# A nanobody against a Lysinibacillus ATPase

The surface this nanobody covers is a patch of helix and the loop beside it, on a T2SS/T4P/T4SS family ATPase from Lysinibacillus. Phenylalanines on the helix and an isoleucine on the loop form a nonpolar centre, bordered by polar and charged groups.

The target sequence, possibly one domain of the protein: MQNFESVVERKCEQLLLKAYHFGASDLLLVPESGRYRIYFRKYDKLLQAGELPNNLAERMISFYKFSAALDISERRKPQSGSFQKAMEQDQYAFRVSTLPSVFLKESLIIL

The starting nanobody: EVQLVESGGGVVQPGGSLRLSCVASRIISSEDFMAWYRQTPGNQRDWLATIASSGRARYADSVKGRFTVSRDNAKNTVYLQMNSLRPEDTALYYCRDLVGDYWGQGTLVTVSS

The two are predicted to dock like this:
Amino acid sequence: MQNFESVVERKCEQLLLKAYHFGASDLLLVPESGRYRIYFRKYDKLLQAGELPNNLAERMISFYKFSAALDISERRKPQSGSFQKAMEQDQYAFRVSTLPSVFLKESLIIL
Amino acid sequence: EVQLVESGGGVVQPGGSLRLSCVASRIISSEDFMAWYRQTPGNQRDWLATIASSGRARYADSVKGRFTVSRDNAKNTVYLQMNSLRPEDTALYYCRDLVGDYWGQGTLVTVSS
Repeated sequence: MQNFESVVERKCEQLLLKAYHFGASDLLLVPESGRYRIYFRKYDKLLQAGELPNNLAERMISFYKFSAALDISERRKPQSGSFQKAMEQDQYAFRVSTLPSVFLKESLIIL
Repeated sequence: EVQLVESGGGVVQPGGSLRLSCVASRIISSEDFMAWYRQTPGNQRDWLATIASSGRARYADSVKGRFTVSRDNAKNTVYLQMNSLRPEDTALYYCRDLVGDYWGQGTLVTVSS
């Protein structure tokens, strides 16, 4: 059916793989003054792992929300859901949480 | 500016089928997720289905197995195939660009018993 993945979908998968290979317990996308920052949590330490332009981050968050069966259009309430994904040779369950921020932006946490 | 235009609504007997279309006037920068909603008078709009640009879809429990969402990205069009229609499916049906937060004007579906 589909012969290629969208750029956004591929970036979502690449970021998740990067967090996985880093050994992060959590992947966070947090809106900060004109952009989003990417954090990995490991051993209760929060490490900055990069940044994204707002429009790309919002598209990626929408894709993670879709994967976890969350309401993509709801940005004012916390939401929580889960999805499963094969990482290399194993199946993993990921929990997605969203937290509202100012100006209808959202933080996203993936465990 | 993006405009979304629904069409295909009409009057149908219970058990019948309709296919709705939603055409975007221009390529939308956040066309990754399109959705269908419906609304009866005095109520909130109810989510029915969401479709990603890849074609993957999710459905509300109330319409699973009866409604199918699809899209033709070359035509900037999203479809809602509605089968086994019931009188309670009577509503104004809307499409929405979920990321850009644009709504269509709606197309009326009446299922008369």

Numbering runs sequentially along each chain rather than by an antibody scheme. Target residues are labelled as such, and all others belong to the binder. Initially, CDR1 lies against the helix carrying target F63 and F66, CDR2 gathers around target F66, and CDR3 meets the loop at target I72, S73 and R75.

All structures and outcomes here are computed predictions rather than measurements, and real binding may differ. Each variant is made from the template, meaning the best design so far, and is compared with it.

## The helical patch and its edges

Variant 1 combines S29V and R58E. S29 only grazes target R59, while R58 lies against target F66 and A69 and hydrogen bonds to the backbone of target F66 and S67. The pair is predicted to be damaging. No reliable binding position emerges, possibly because glutamate cannot donate hydrogen bonds to backbone carbonyls as arginine does.

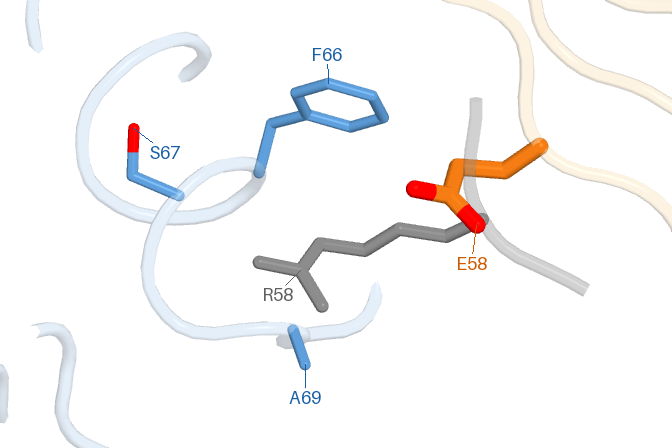
R58E beside target F66, S67 and A69, with the old side chain gray, the new one orange and target residues blue. Each close-up shows one of several predicted models, with close polar atoms joined by dashes; the text counts only contacts that most of the models share.

Variant 2 makes D32N and F33K in CDR1. D32 brushes target V8 and R59, and F33 nestles among target S62, F63, F66 and I72. These changes are also predicted to be damaging, and the binder's placement becomes uncertain. Burying a charged lysine among nonpolar side chains is a plausible cost.

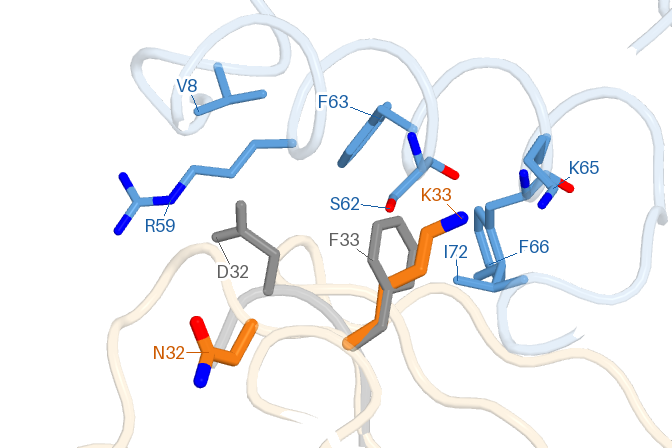
F33K and D32N, overlaid on the template's pose, near target V8, R59, F63, F66 and I72.

Variant 3 pairs F33P with L98D, replacing the ring on the helical patch and a CDR3 leucine that touches target I72. The predicted effect is damaging. There is no dependable complex to inspect, but aspartate would probably be a poor neighbour for isoleucine.

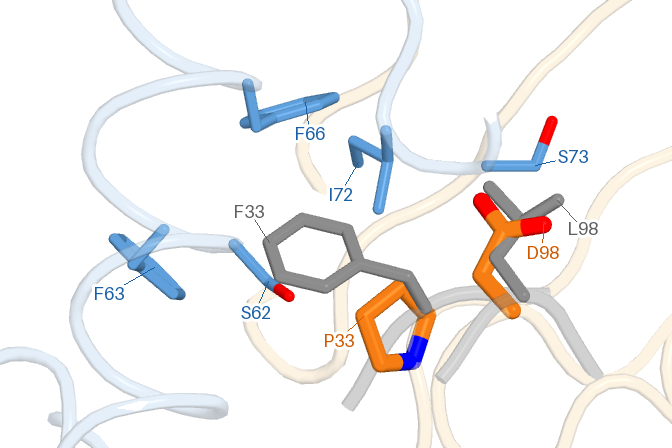
F33P and L98D on the template's pose, with target F63, F66, I72 and S73.

In variant 4, T50G removes a side chain resting on target F66, and L98M alters the one against target I72. Together they are predicted to be damaging, leaving the contacts unresolved. Glycine may open a gap beside the ring and loosen CDR2.

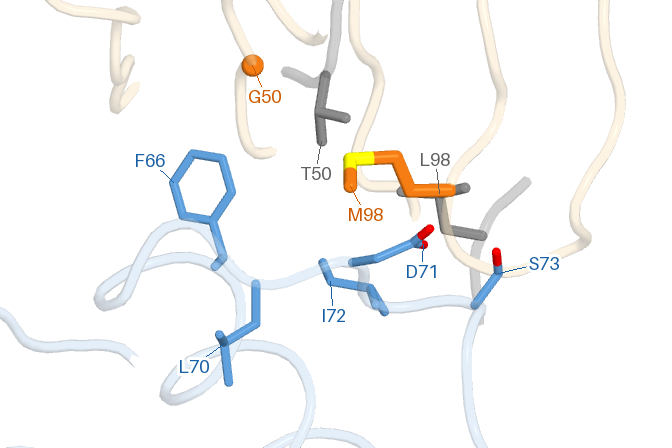
L98M and T50G with target F66 and the loop from L70 to S73.

Variant 5 carries T50Y and R56L, at positions that both contact target F66. The combination is predicted to be damaging, and the binder finds no clear seat. Tyrosine may be too bulky here, although either change could be responsible.

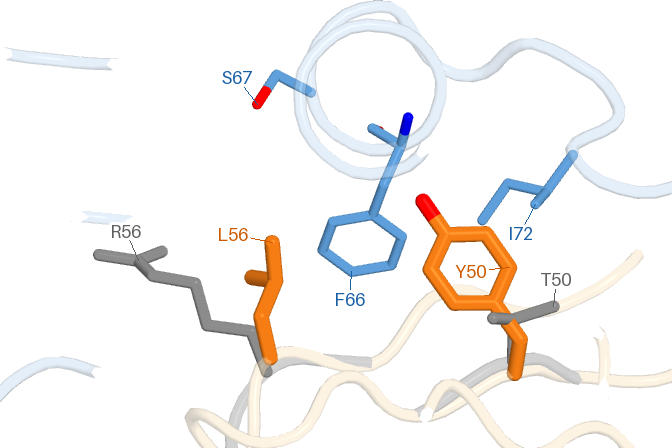
R56L and T50Y, superimposed on the template's pose, near target F66, S67 and I72.

Variant 6 introduces S53D and G55S. S53 just reaches target S6, and G55 has no consistent partner. The prediction is that they are damaging. With the placement uncertain and the original contacts so light, the interface offers no explanation.

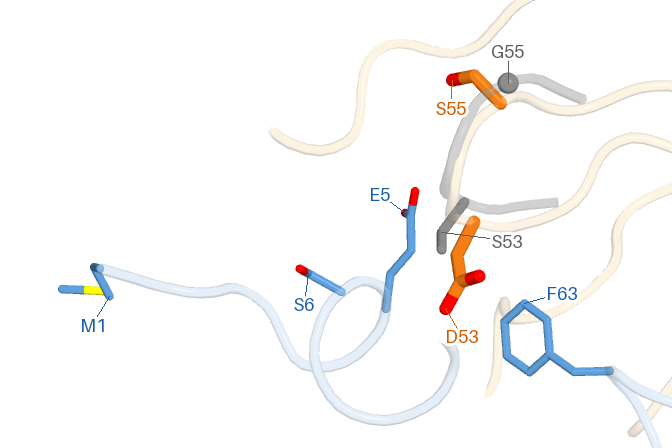
S53D and G55S near target M1, E5, S6 and F63.

Variant 7 joins F33P to R58N, exchanging the ring on the nonpolar centre and the arginine bonded to the target backbone. This is predicted to be damaging, so the starting design remains the template. No trustworthy arrangement appears, perhaps because asparagine is too short to reach the arginine's partners.

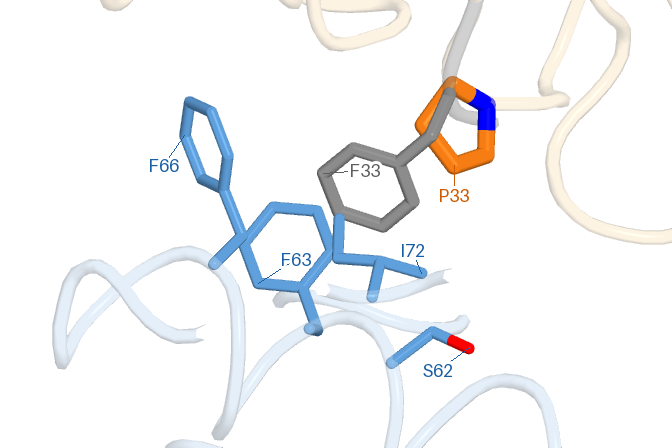
F33P on the template's pose, among target S62, F63, F66 and I72.

## Where CDR3 meets the target loop

Variant 8 makes A52L and L98S. A52 touches target F66, and L98 touches target I72. The pair is predicted to be advantageous and is carried forward in a new template.

The binder shifts. L52 reaches target E5 as well as F66, while S98 stays against target I72 and forms a backbone hydrogen bond to target R75. The framework joins in, with Y37 touching and hydrogen bonding to target D71 and W47 resting on target A69, although R58 loses its bond to the backbone of target F66. A larger residue in CDR2 and a smaller one in CDR3 may let the framework settle onto the loop, but neither change is tested alone.

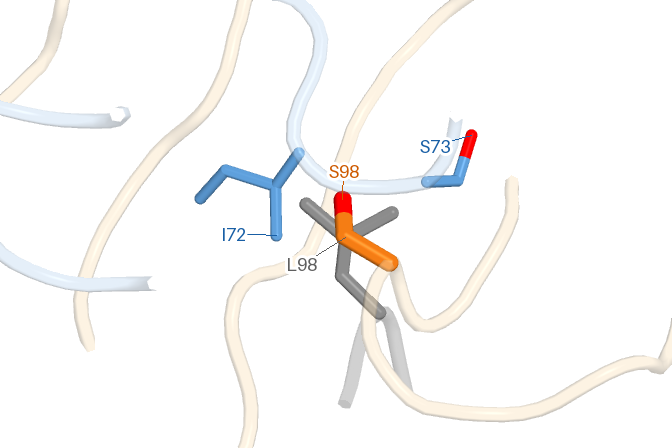
L98S beside target I72 and S73.

Variant 9 combines F33P and V99Y. F33 still contacts target S62, F63, F66 and I72, and V99 makes a backbone hydrogen bond to target R75. The result is predicted to be strongly advantageous, and this variant becomes the template.

P33 touches only target I72, while Y99 spreads across target R59, S62 and I72. L52 loses its contact with target E5. Tyrosine's ring and hydroxyl suit such a mixed surface, and it plausibly takes up room vacated by phenylalanine. That would fit the predicted damage in variants 3 and 7, where proline has no such partner, though those variants differ in other ways too.

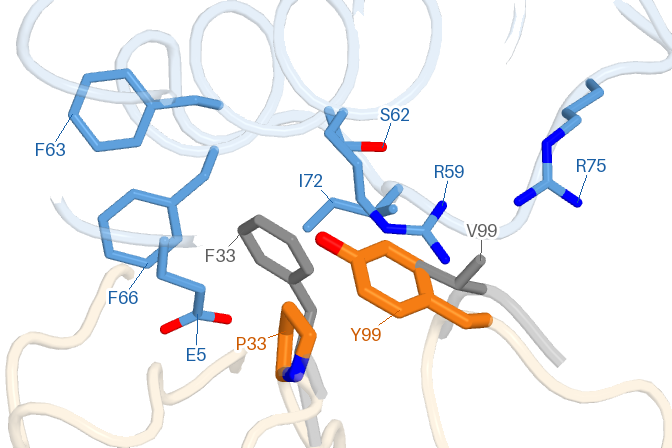
F33P and V99Y with target R59, S62, F63, F66, I72 and R75.

## CDR2 and the target phenylalanines

Variant 10 brings L52K and R58Y. In this template, L52 sits against target F63 and F66, while R58 lies along target F66 and A69 and hydrogen bonds to the backbone of target S67. The changes are predicted to be severely damaging, with no convincing complex. Lysine probably puts a charge against the rings, and tyrosine may miss the backbone bond.

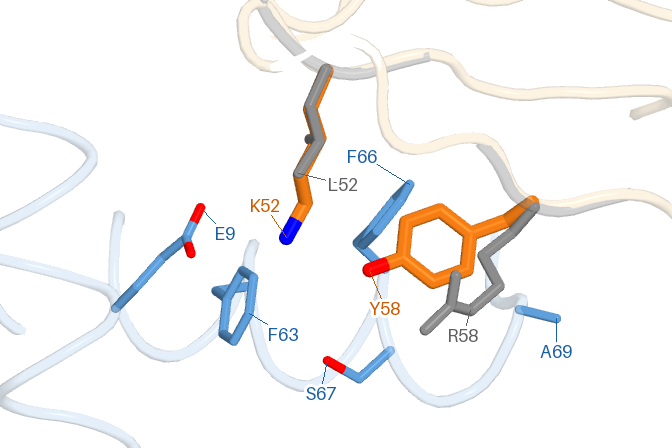
R58Y and L52K, overlaid on the template's pose, near target E9, F63, F66, S67 and A69.

Variant 11 makes T50L and R58N, both at residues touching target F66. A strongly damaging effect is predicted, and the binder cannot be placed reliably. Leucine may crowd the space that threonine fits, while asparagine may fall short of target S67.

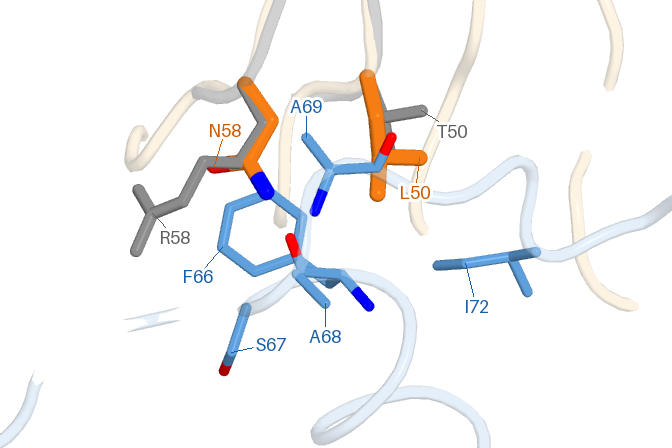
R58N and T50L on the template's pose, with target F66, S67, A69 and I72.

Variant 12 alters the same neighbours of target F66 through T50A and R58Q. It too is predicted to be highly damaging, with no settled geometry. Alanine offers less packing surface, and glutamine lacks arginine's reach and charge, so either could contribute.

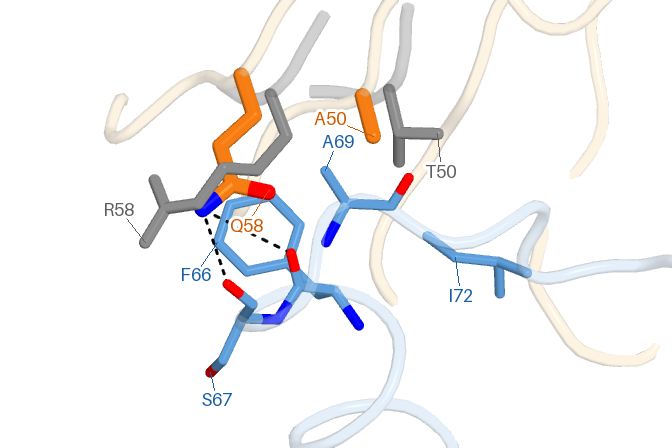
R58Q and T50A beside target F66, S67, A69 and I72.

In variant 13, R58F replaces the arginine bonded to target S67, and S98F replaces the serine against target I72. These are predicted to be very damaging. The new contacts are uncertain, but a phenylalanine side chain cannot supply that hydrogen bond, and at position 98 it may be too large.

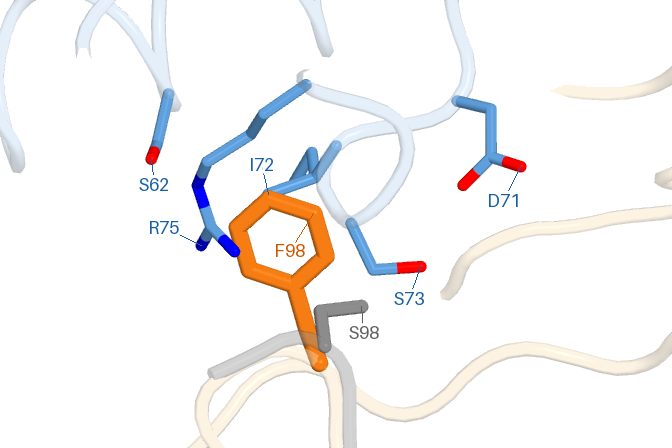
S98F, superimposed on the template's pose, near target S62, D71, I72, S73 and R75.

Variant 14 pairs L52V, at the contact with target F63 and F66, with S98E, at the contact with target I72. The outcome is predicted to be strongly damaging.

Both new residues keep those partners. E98 adds a hydrogen bond to target S73 and a backbone one to target R75, and E31 gains bonds to target S6 and V7. However, the binder shifts, parting Y37 from target D71 and W47 from target A69. The framework contacts may be worth more than the added hydrogen bonds, which must compete with water.

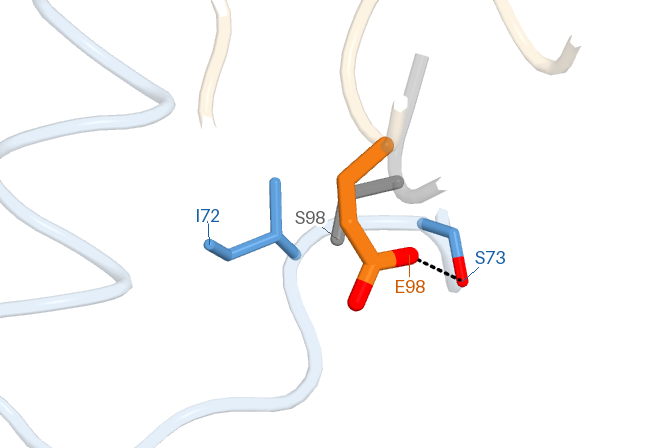
S98E next to target I72 and S73.

Variant 15 carries L52I and A57L. L52 contacts target F63 and F66, whereas A57 only skims the latter. The pair is predicted to be severely damaging and yields no reliable placement. Isoleucine's branching near the backbone may fit the rings poorly, or the larger residue at 57 may obstruct them.

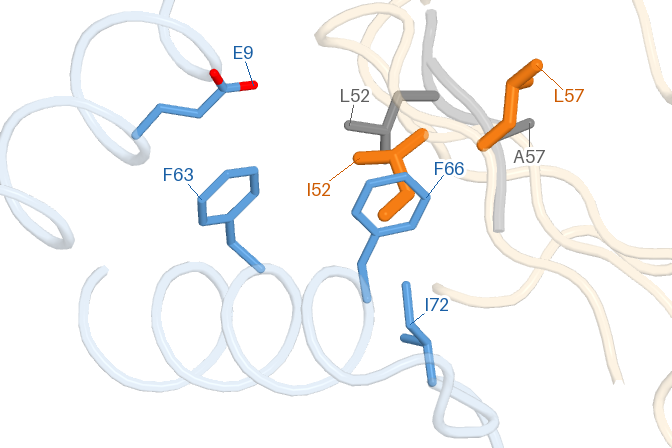
L52I and A57L on the template's pose, with target E9, F63, F66 and I72.

Variant 16 combines L52A, restoring the starting alanine beside the target phenylalanines, with G100Y, at a position without a steady partner. A very damaging result is predicted, and the interface is left undefined. Lost leucine packing is one possible cause, and lost glycine flexibility in CDR3 is another.

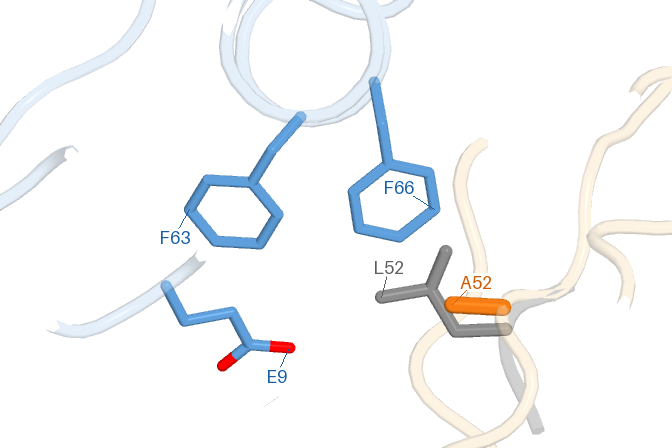
L52A, overlaid on the template's pose, beside target E9, F63 and F66.

## The charged rim

Variant 17 makes S53H and R58I. S53 hydrogen bonds to target E5, and R58 to the backbone of target S67. The changes are predicted to be highly damaging.

H53 scarcely reaches target E5, although S54 now hydrogen bonds to that glutamate and L52 touches it. I58 keeps the packing against target F66 and A69 without the backbone bond, and W47 leaves target A69. This suggests that nonpolar contact alone is insufficient at position 58, though histidine may share the blame.

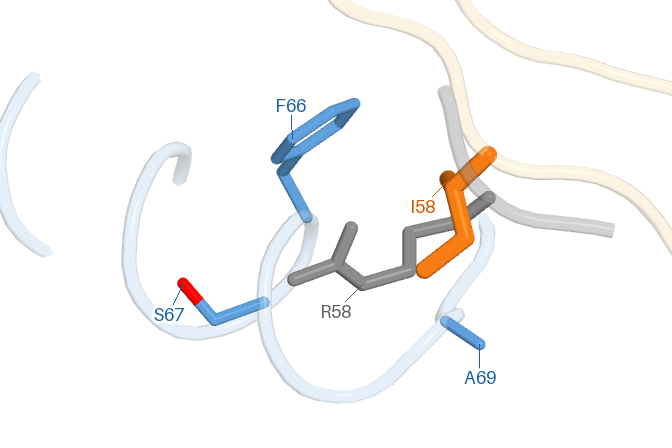
R58I with target F66, S67 and A69.

Variant 18 introduces R56L and S98Y. R56 forms a salt bridge with target E9 and leans on target F66, while S98 touches target I72. The predicted effect is strongly damaging, with no dependable arrangement. Leucine cannot keep the salt bridge, and tyrosine may crowd the loop.

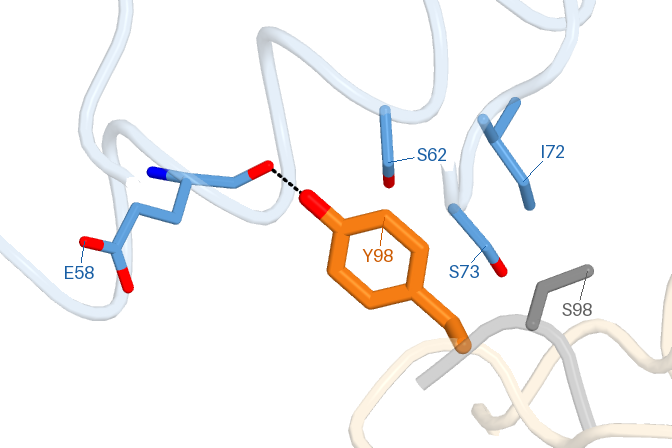
S98Y near target E58, S62, I72 and S73.

Variant 19 pairs R96M with Y99R. R96 rests on target S73, and Y99 covers target R59, S62 and I72. Together they are predicted to be severely damaging, and the template stays as it is.

M96 makes only glancing contact with target S73. R99 gains a backbone hydrogen bond to target R75 but gives up the tyrosine's packing and brings its positive charge near target R59. R58 also loses its bond to target S67, and S98 its contact with target I72. Repulsion and lost packing probably unsettle the wider interface.

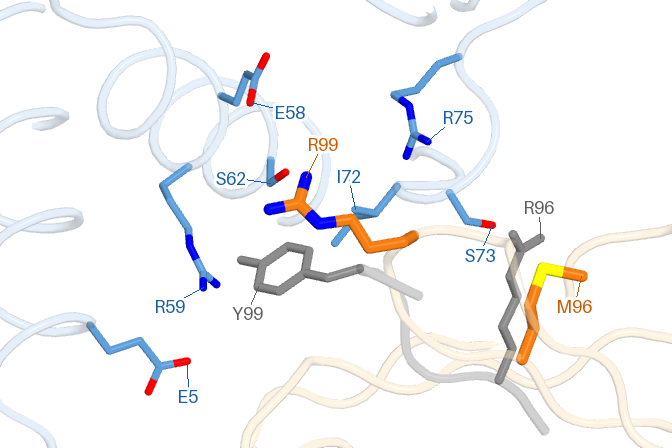
Y99R and R96M with target R59, S62, I72, S73 and R75.

## The interface as a whole

The best design is variant 9, carrying F33P, A52L, L98S and V99Y. This set is predicted to be strongly advantageous over the start, and its interface is modelled with confidence.

Its sequence: EVQLVESGGGVVQPGGSLRLSCVASRIISSEDPMAWYRQTPGNQRDWLATILSSGRARYADSVKGRFTVSRDNAKNTVYLQMNSLRPEDTALYYCRDSYGDYWGQGTLVTVSS

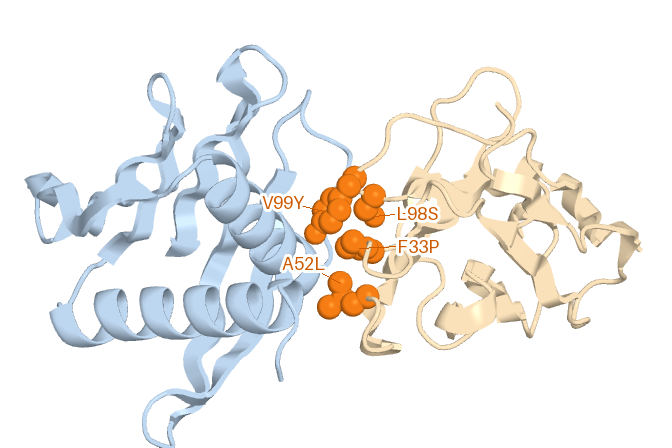
The final complex, with the target pale blue, the binder pale orange and side chains that differ from the start as orange spheres.

Because changes come in pairs, preferences at single positions remain inferences. Around target F63 and F66, the predictions favor a nonpolar leucine at 52 and a modestly sized threonine at 50. They favor arginines at 56 and 58, which combine packing with polar bonds to target E9 and S67, and a small hydrogen bond donor at 53 facing target E5. Around target I72, they favor tyrosine at 99 together with proline at 33, and a small serine at 98, with framework Y37 and W47 seated against target D71 and A69.

The predictions disfavor charges at 33 or 52, bulky or acidic residues at 98, and a positive charge at 99 beside target R59. They also weigh against giving up the CDR2 arginines or trading framework contact for extra hydrogen bonds at the rim.